Biochemist: The target, a DUF19 domain-containing protein from Nephilidae, offers a site where greasy side chains mingle with charges and loop backbone. How can a 66-residue minibinder cover the first without stranding the polar groups?

Target: MACFDAESNKCIKELAKEITTSMEDYCRDQIPFIKCINDGAAMCETKFVKDAKEWYETNVDACKEGSKLNKAIKENEECITKATSESNCFSEVGFDLKEMSRDEAGCKELKKVEDCLYRKVKSECSRNVAIIFLRMYHPMVRLQLKICYARGYLKN

Starting binder: KKEELYKRVLELLKEIKEKLRKSDDDDISELLIAQFNNVIEVFTVSSKGISEKGLKNYIEILEKMK

Backbone model:
């Protein structure tokens, strides 16, 4: 974990200062960050190389103009954004940098937030739209859960 | 009013991102991945669909992380 922590910190220092507000901005600014994390996971020979690769490859596909996933996101982004932003899923987690860094509670909330958001998108939009949302959201959650297990915050 | 709320969300996201860039805490790398993806990915999927209620919810969340 020390190797991956150092590499991911390097990736963080390279984050774009501008905040993304569109799919175009996301694809320009966030794909390099996700690639940096994926490269660090592989270089450090972590147990979550496959999960990091899936996260990266899914986002590359989403950003590939005209791909099936790219079109699906663009067609449904307004409903997804409305459903997720209006939900109370994030406020229930009590998301705080200091608390997230200390214990297994933050790690356990990752899946709960995902499940909450899925239900909101499903009810407000449709099952098919909720599946599209998960295609984008789940790889990140899975990677985070694997990191949680690697750090000992979660146990089987 | 919606534009003002939107600008406040962007300001808070920028402040949080800058705080993350300056941190040397080992725990922050895990938090950075989780926090960054949960907030920014959800927010960047579509800014066109966000409502005044959604912006107020984001402000409440982001103020706690500031």
């Amino acid at each position: 974990m020390a190797c991956f922590d150092a590499e991911s910190n390097k990736c963080i220092k390279e984050l774009a200062k501008e905040i993304t507000t569109s799919m175009e901005d996301y694809c320009r600014d966030q794909i390099p960050f996700i690639k940096c994390i994926n490269d660090g996971a592989a270089m450090c020979e972590t147990k979550f190389v496959k999960d990091a690769k899936e996260w990266y490859e899914t986002n590359v596909d989403a950003c590939k103009e005209g791909s099936k996933l790219n079109k699906a996101i663009k067609e449904n982004e307004e409903c997804i954004t409305k459903a997720t932003s209006e939900s109370n899923c994030f406020s229930e987690v009590g998301f705080d940098l200091k608390e997230m860094s200390r214990d297994e509670a933050g790690c356990k909330e990752l899946k709960k937030v995902e499940d909450c958001l899925y239900r909101k998108v499903k009810s407000e939009c449709s099952r098919n739209v909720a599946i599209i949302f998960l295609r984008m959201y789940h790889p990140m959650v899975r990677l985070q859960l694997k990191i949680c297990y690697a750090r000992g915050y979660l146990k089987n | 009013k919606k534009e003002e709320l939107y600008k406040r969300v962007l300001e808070l996201l920028k402040e949080i991102k800058e705080k993350l860039r300056k941190s040397d805490d080992d725990d922050i790398s895990e938090l950075l991945i989780a926090q960054f993806n949960n907030v920014i990915e959800v927010f960047t999927v579509s800014s066109k669909g966000i409502s005044e209620k959604g912006l107020k919810n984001y402000i409440e969340i982001l103020e706690k992380m500031k």

Structural biologist: By matching side chains to each patch. All the structures and binding outcomes here are computed by a prediction model, not measured.

Biochemist: Take binder mutant G49A+N57I. Gly49 grazes target Glu78, Thr81 and Lys82; Asn57 hydrogen-bonds to the backbone of target Ser85 and Glu86.

Structural biologist: The calculation disfavors it. Ala49 meets target Glu78 and Thr81, while Ile57 rests on Glu86 but cannot make those hydrogen bonds, a plausible cost.

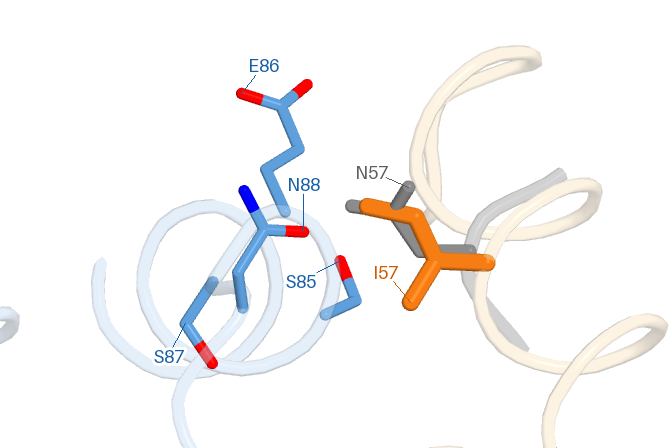
N57I near target Ser85 and Glu86, with the old side chain gray, the new orange and target residues blue. Only one of the repeated predictions is pictured each time, with dashes for its possible hydrogen bonds; some don't hold up in repeat predictions, and the text doesn't count them.

Biochemist: What about V42A+K53Q? Val42 has no stable partner; Lys53 lies against target Glu86.

Structural biologist: The prediction hardly changes. The binder shifts and Gln53 lets go, perhaps offset by new contacts such as Ala42 on target Tyr26.

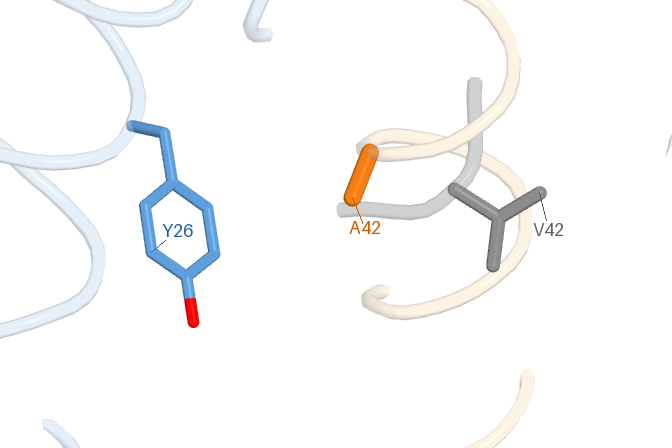
V42A beside target Tyr26.

Biochemist: And L13V+D27S+I33A+A34L? Only Leu13 has a steady contact, target Ile19.

Structural biologist: It comes out level. Leu34 gains target Leu15 and Phe33, but Val13 and binder Lys17 loosen from Ile19, possibly an even trade.

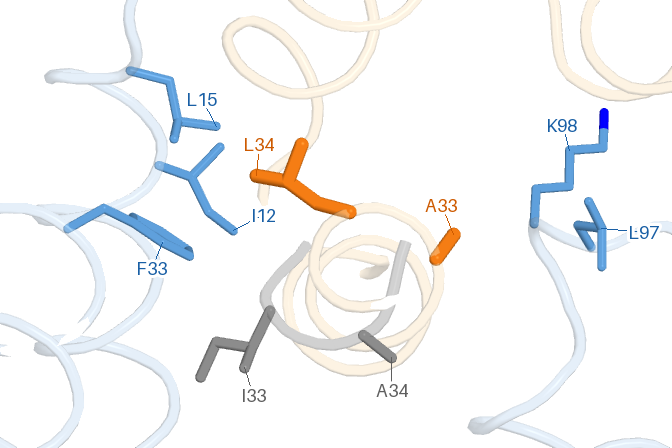
A34L and I33A with target Leu15, Phe33 and Leu97.

Biochemist: L13V+E41A+V45R+M65R? Leu13 touches target Ile19 and Met65 target Phe95; the others lack firm partners.

Structural biologist: That is expected to hurt badly. The binder moves, Ala41 and Arg45 reach target Tyr26 and Met23, and binder Lys17 loses its backbone hydrogen bonds. Arg65 abandons Phe95, suggesting a charge suits that greasy patch poorly.

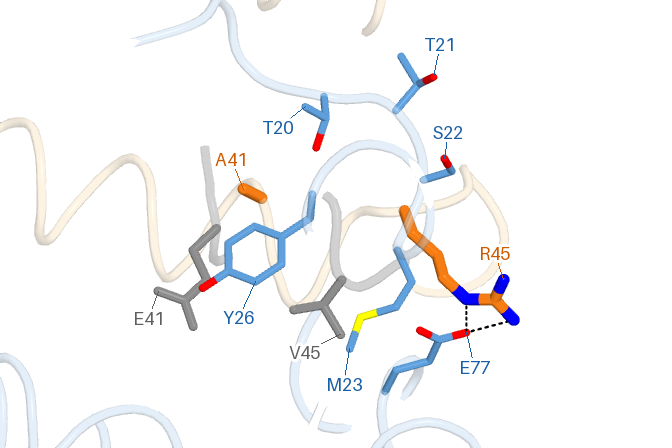
V45R and E41A near target Met23 and Tyr26.

Biochemist: N37D+F43M+I50L+N57T? Asn37 and Phe43 lack steady contacts, Ile50 covers target Thr81 and Ser85, and Asn57 bonds to target backbone.

Structural biologist: Strongly disfavored. No reliable placement emerges, so contacts cannot explain the result.

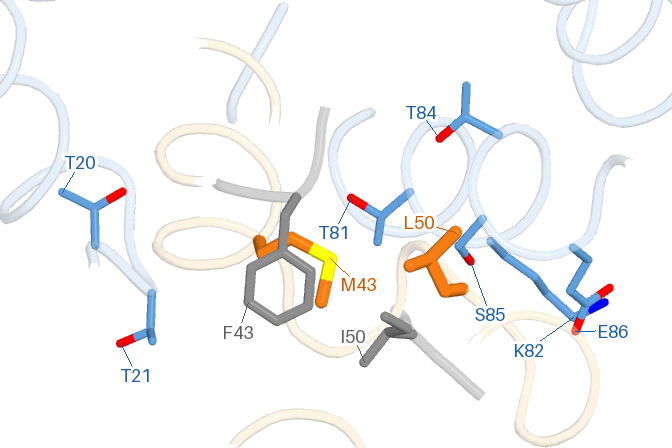
I50L and F43M overlaid on the earlier pose, near target Thr81 and Ser85.

Biochemist: K19Y+A34E replaces two residues without stable partners.

Structural biologist: It is expected to hurt. Tyr19 finds nothing, and Glu34 sits against target Phe33, probably an awkward place for a carboxylate.

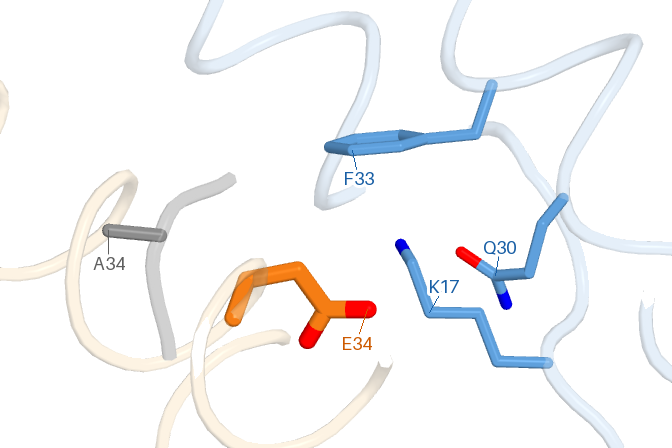
A34E beside target Phe33.

Biochemist: K17R+R21N+D27S+N37Q? Lys17 and Arg21 hydrogen-bond to target backbone between Lys13 and Glu18; the others hold nothing.

Structural biologist: The calculation is indifferent. Arg17 keeps a bond to target Ala16. Asn21 loses its bonds but removes a positive charge near target Lys17, which may compensate.

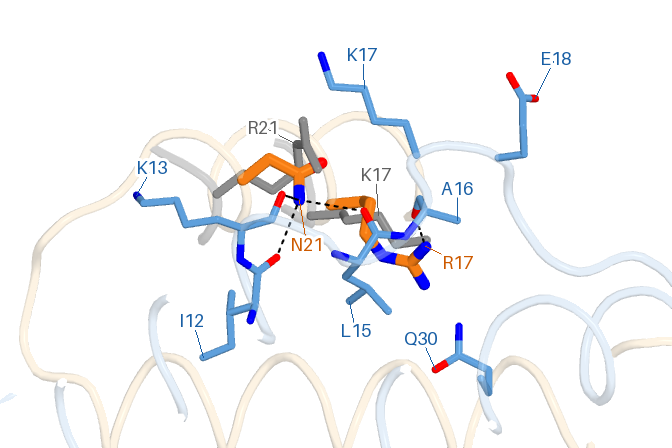
K17R and R21N along target Leu15 to Glu18.

Biochemist: D27T+G54D? Asp27 is unengaged, and Gly54 just brushes target Ser85 and Glu86.

Structural biologist: Heavily disfavored, with no trustworthy pose. Since serine is tolerated at 27, I suspect Asp54, which could crowd and repel target Glu86.

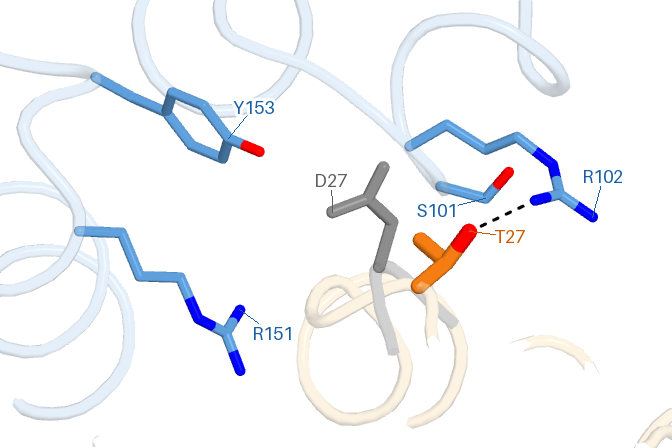
D27T near target Arg102 and Arg151.

Biochemist: D27S+S29K+N37V+S46M? Of these, only Ser46 even grazes the target, at Glu77.

Structural biologist: No real change is expected. Ser27 reaches target Asp5, Lys29 reaches Met100, and Met46 reaches Met23 and Tyr26, yet the added contacts bring no evident benefit.

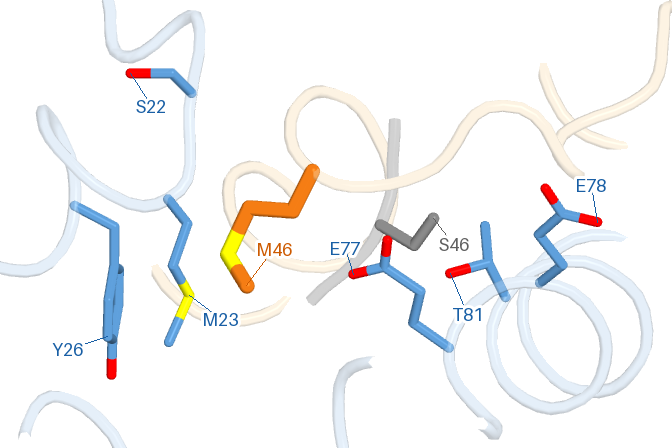
S46M with target Met23 and Tyr26.

Biochemist: E30R+M65L? Glu30 is unattached; Met65 touches target Phe95.

Structural biologist: A computed tie, so the starting binder remains the working design. In a shifted pose, Arg30 hydrogen-bonds to target Asn9, perhaps balancing Leu65's loss of contact.

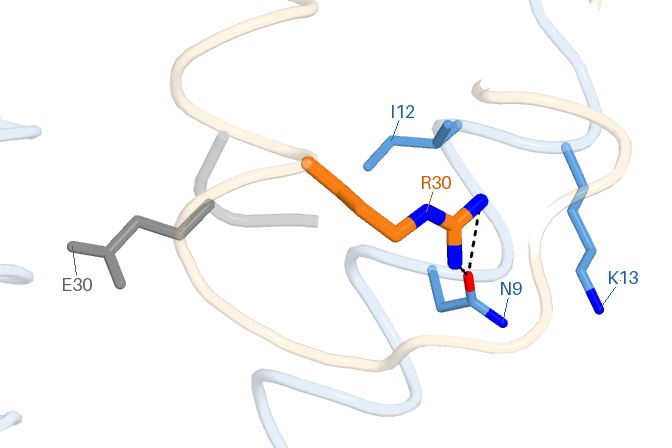
E30R near target Asn9 and Ile12.

Biochemist: D27Y+N37M+N38E+S46K? Again there is just Ser46's light touch on target Glu77.

Structural biologist: Neither favored nor disfavored. The binder shifts and Lys46 meets target Thr21, but the other three engage little, probably too little to matter.

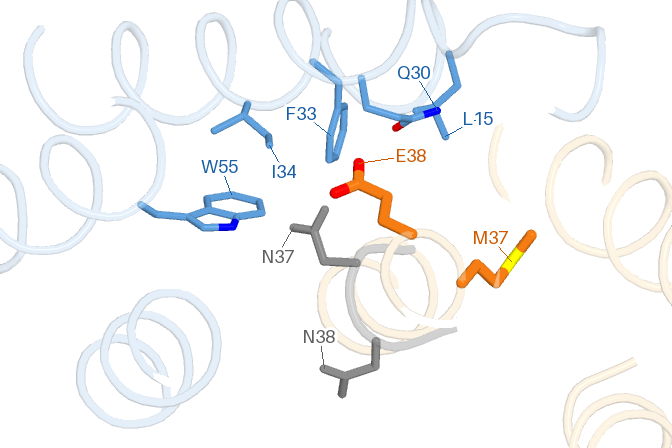
N38E and N37M near target Gln30, Phe33 and Trp55.

Biochemist: A34T+N37V+V42F+M65W? Met65 on target Phe95 is their only steady contact.

Structural biologist: The calculation favors this mutant, which becomes the working design. The binder resettles, with Thr34 on target Ile12, Phe42 on Met23 and Tyr26, and Val37 free. Trp65 spans target Phe90, Val93 and Phe95 and hydrogen-bonds to Val93's backbone. Larger rings plausibly cover these hydrophobic patches better, though no substitution can take sole credit.

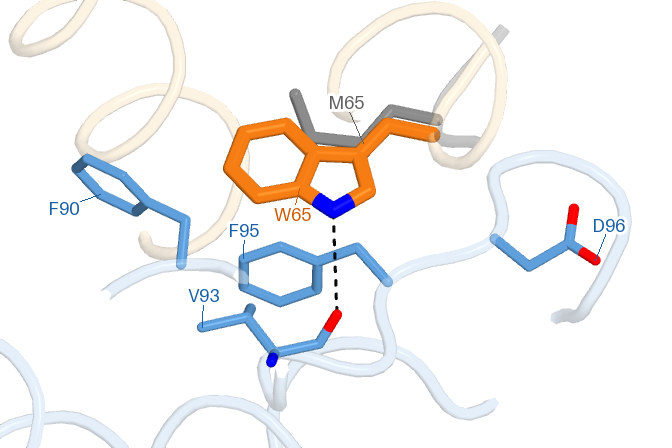
M65W against target Phe90, Val93 and Phe95.

Biochemist: From there, K14W+I33M+V45I+I61R? Lys14 touches target Ile19; Ile33, Phe95 and Leu97; Val45, Thr21 and Ser22; and Ile61, Phe90.

Structural biologist: Expect it to hurt. Trp14 keeps its partner and Ile45 slides toward target Thr20. Met33 loses Phe95 and Arg61 brings a charge to Phe90, both likely spoiling hydrophobic coverage.

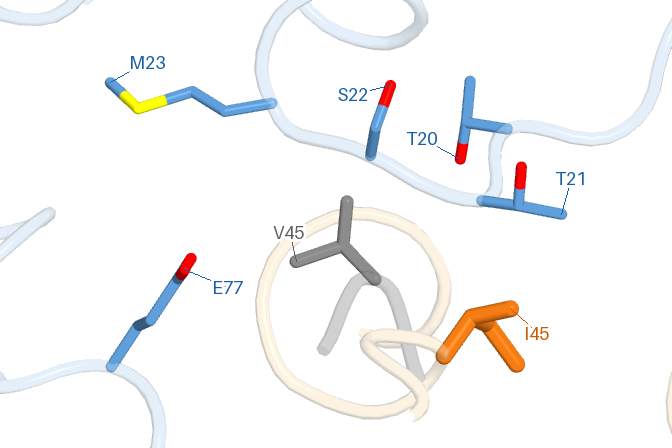
V45I beside target Thr20 and Thr21.

Biochemist: I28W+I40V+V45N+N57G? Ile28 touches target Met100 and bonds through its backbone to Asn9. Ile40 meets target Phe90, Val45 meets Thr21 and Ser22, and Asn57 now bonds to the Ser85 and Ser87 backbone.

Structural biologist: Disfavored by the calculation. Trp28 finds a patch around target Ile147 and Arg151, and Asn45 stays put. But Val40 and Gly57 lose contact, and binder Ser29 and Glu30 lose polar links, probably outweighing that gain.

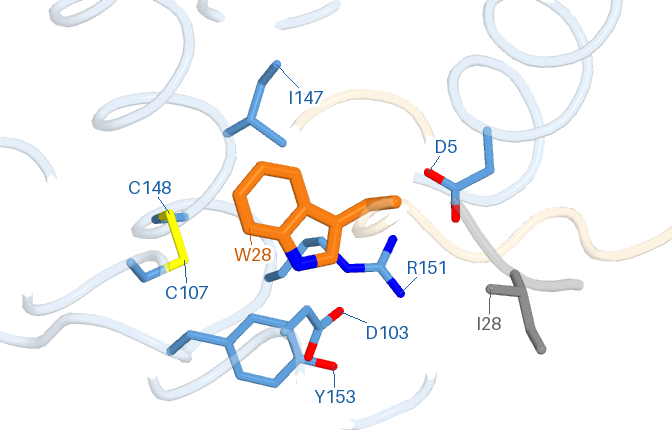
I28W near target Cys107, Ile147 and Arg151.

Biochemist: L10N+K66H? Leu10 lies on target Ile19 and Thr21; Lys66 skims target Leu97.

Structural biologist: The predicted outcome is unchanged. Asn10 retains Ile19 and His66 still skims Leu97, so these positions seem forgiving.

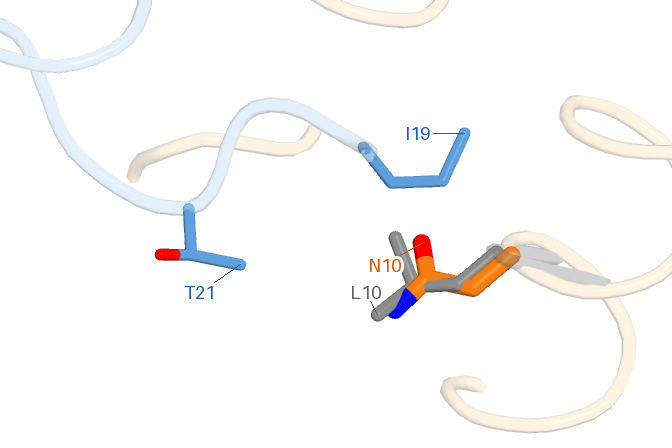
L10N with target Ile19 and Thr21.

Biochemist: V39T+Y58L? Val39 contacts target Tyr137, and Tyr58 target Ser85.

Structural biologist: This pair is expected to help, and both enter the working design. Thr39 touches target Phe90 as well as Tyr137, while Leu58 keeps Ser85. A subtly better fit is possible, but the contacts don't settle why.

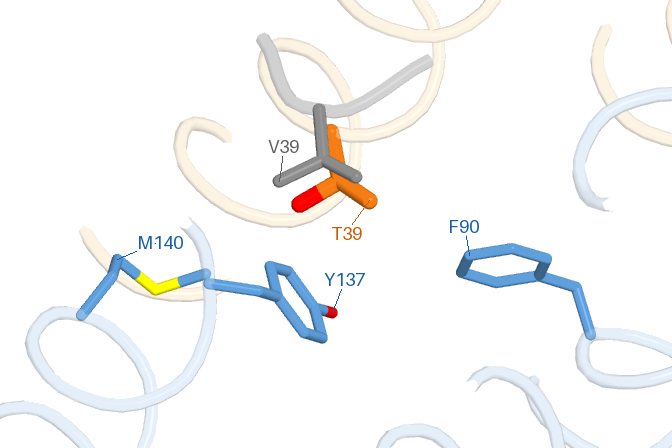
V39T with target Phe90 and Tyr137.

Biochemist: L32V+E41A+F43L+I50F? Leu32 nestles among target Gly106, Cys107 and Leu110, and Glu41 hydrogen-bonds to target Thr20. Phe43 contacts target Thr84, Ser85, Phe90 and Leu117; Ile50, Thr81 and Ser85.

Structural biologist: The calculation disfavors it. Phe50 keeps its partners, but Val32 leaves its pocket for target Ser101, Ala41 loses the hydrogen bonds, and Leu43 retains only Thr84. The smaller side chains probably cannot reach.

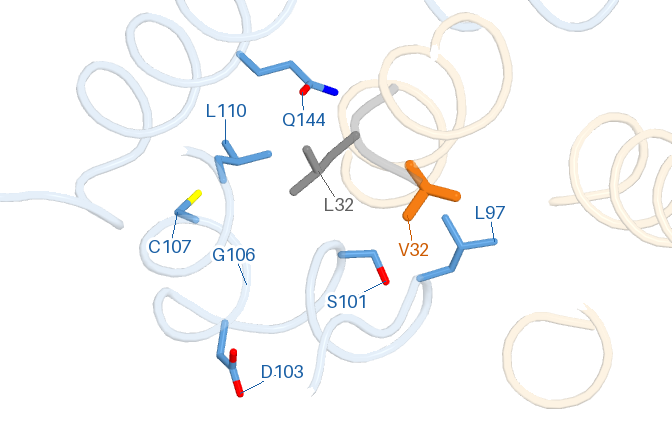
L32V near target Ser101, Cys107 and Leu110.

Biochemist: S29L+F36L+F43T+K53H? Ser29 hydrogen-bonds to target Arg151, and Phe36 sits among target Phe90, Val93, Phe95, Gly106 and Leu110. Phe43 fills its pocket by target Thr84, and Lys53 touches target Glu86.

Structural biologist: It is expected to hurt. His53 stays on Glu86, but Leu29 forfeits the hydrogen bond, Leu36 keeps only Val93 and Leu110, and Thr43 only Thr84. Removing two rings likely leaves hydrophobic surface uncovered.

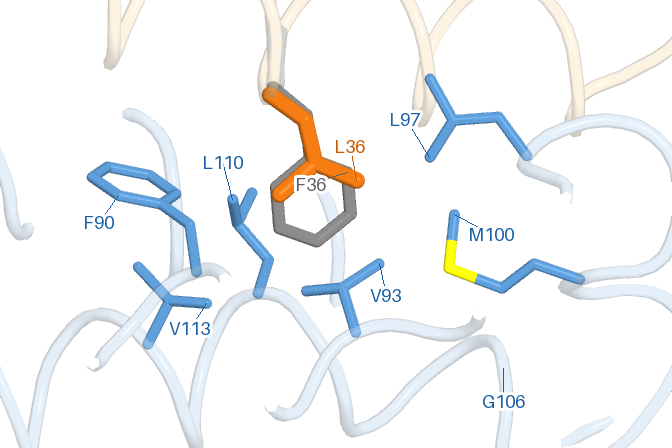
F36L among target Phe90, Val93 and Leu110.

Biochemist: Which design comes out best?

Structural biologist: The one carrying A34T+N37V+V39T+V42F+Y58L+M65W. It is strongly favored over the start, with a confidently predicted interface.

Final binder: KKEELYKRVLELLKEIKEKLRKSDDDDISELLITQFVNTIEFFTVSSKGISEKGLKNLIEILEKWK

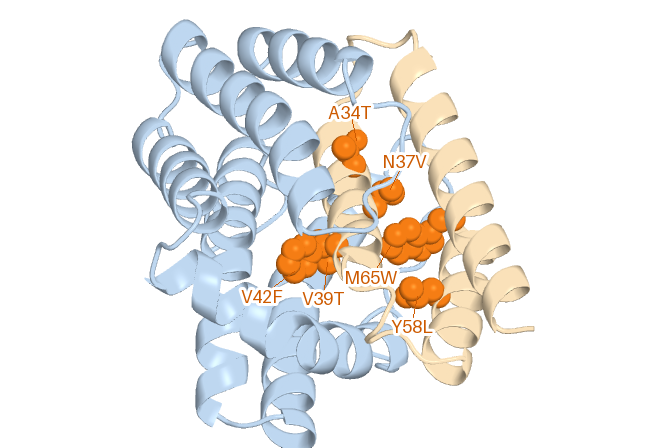
The final complex, target pale blue and binder pale orange, with side chains that differ from the start as orange spheres.

Biochemist: So what does this target want?

Structural biologist: The predictions favor a hydrophobic core on the binder's second helix: Leu32 by target Leu110, Phe36, Ile40 and Phe43 around target Phe90, and Phe42 on target Tyr26. From the third helix, Ile61 and Trp65 extend that cover over Phe90 and Val93. Compact threonines fit at binder positions 34 and 39, and leucine at 58.

Around the core, they favor hydrogen-bonding side chains: binder Ser29 to target Arg151, Glu41 to target Thr20, and Asn57 to the backbone of target Ser85 and Ser87. They argue against shrinking the core residues, replacing Asn57, or putting charges at binder positions 34, 45, 54, 61 or 65. Each warning comes from combined substitutions, so the individual blame remains an inference.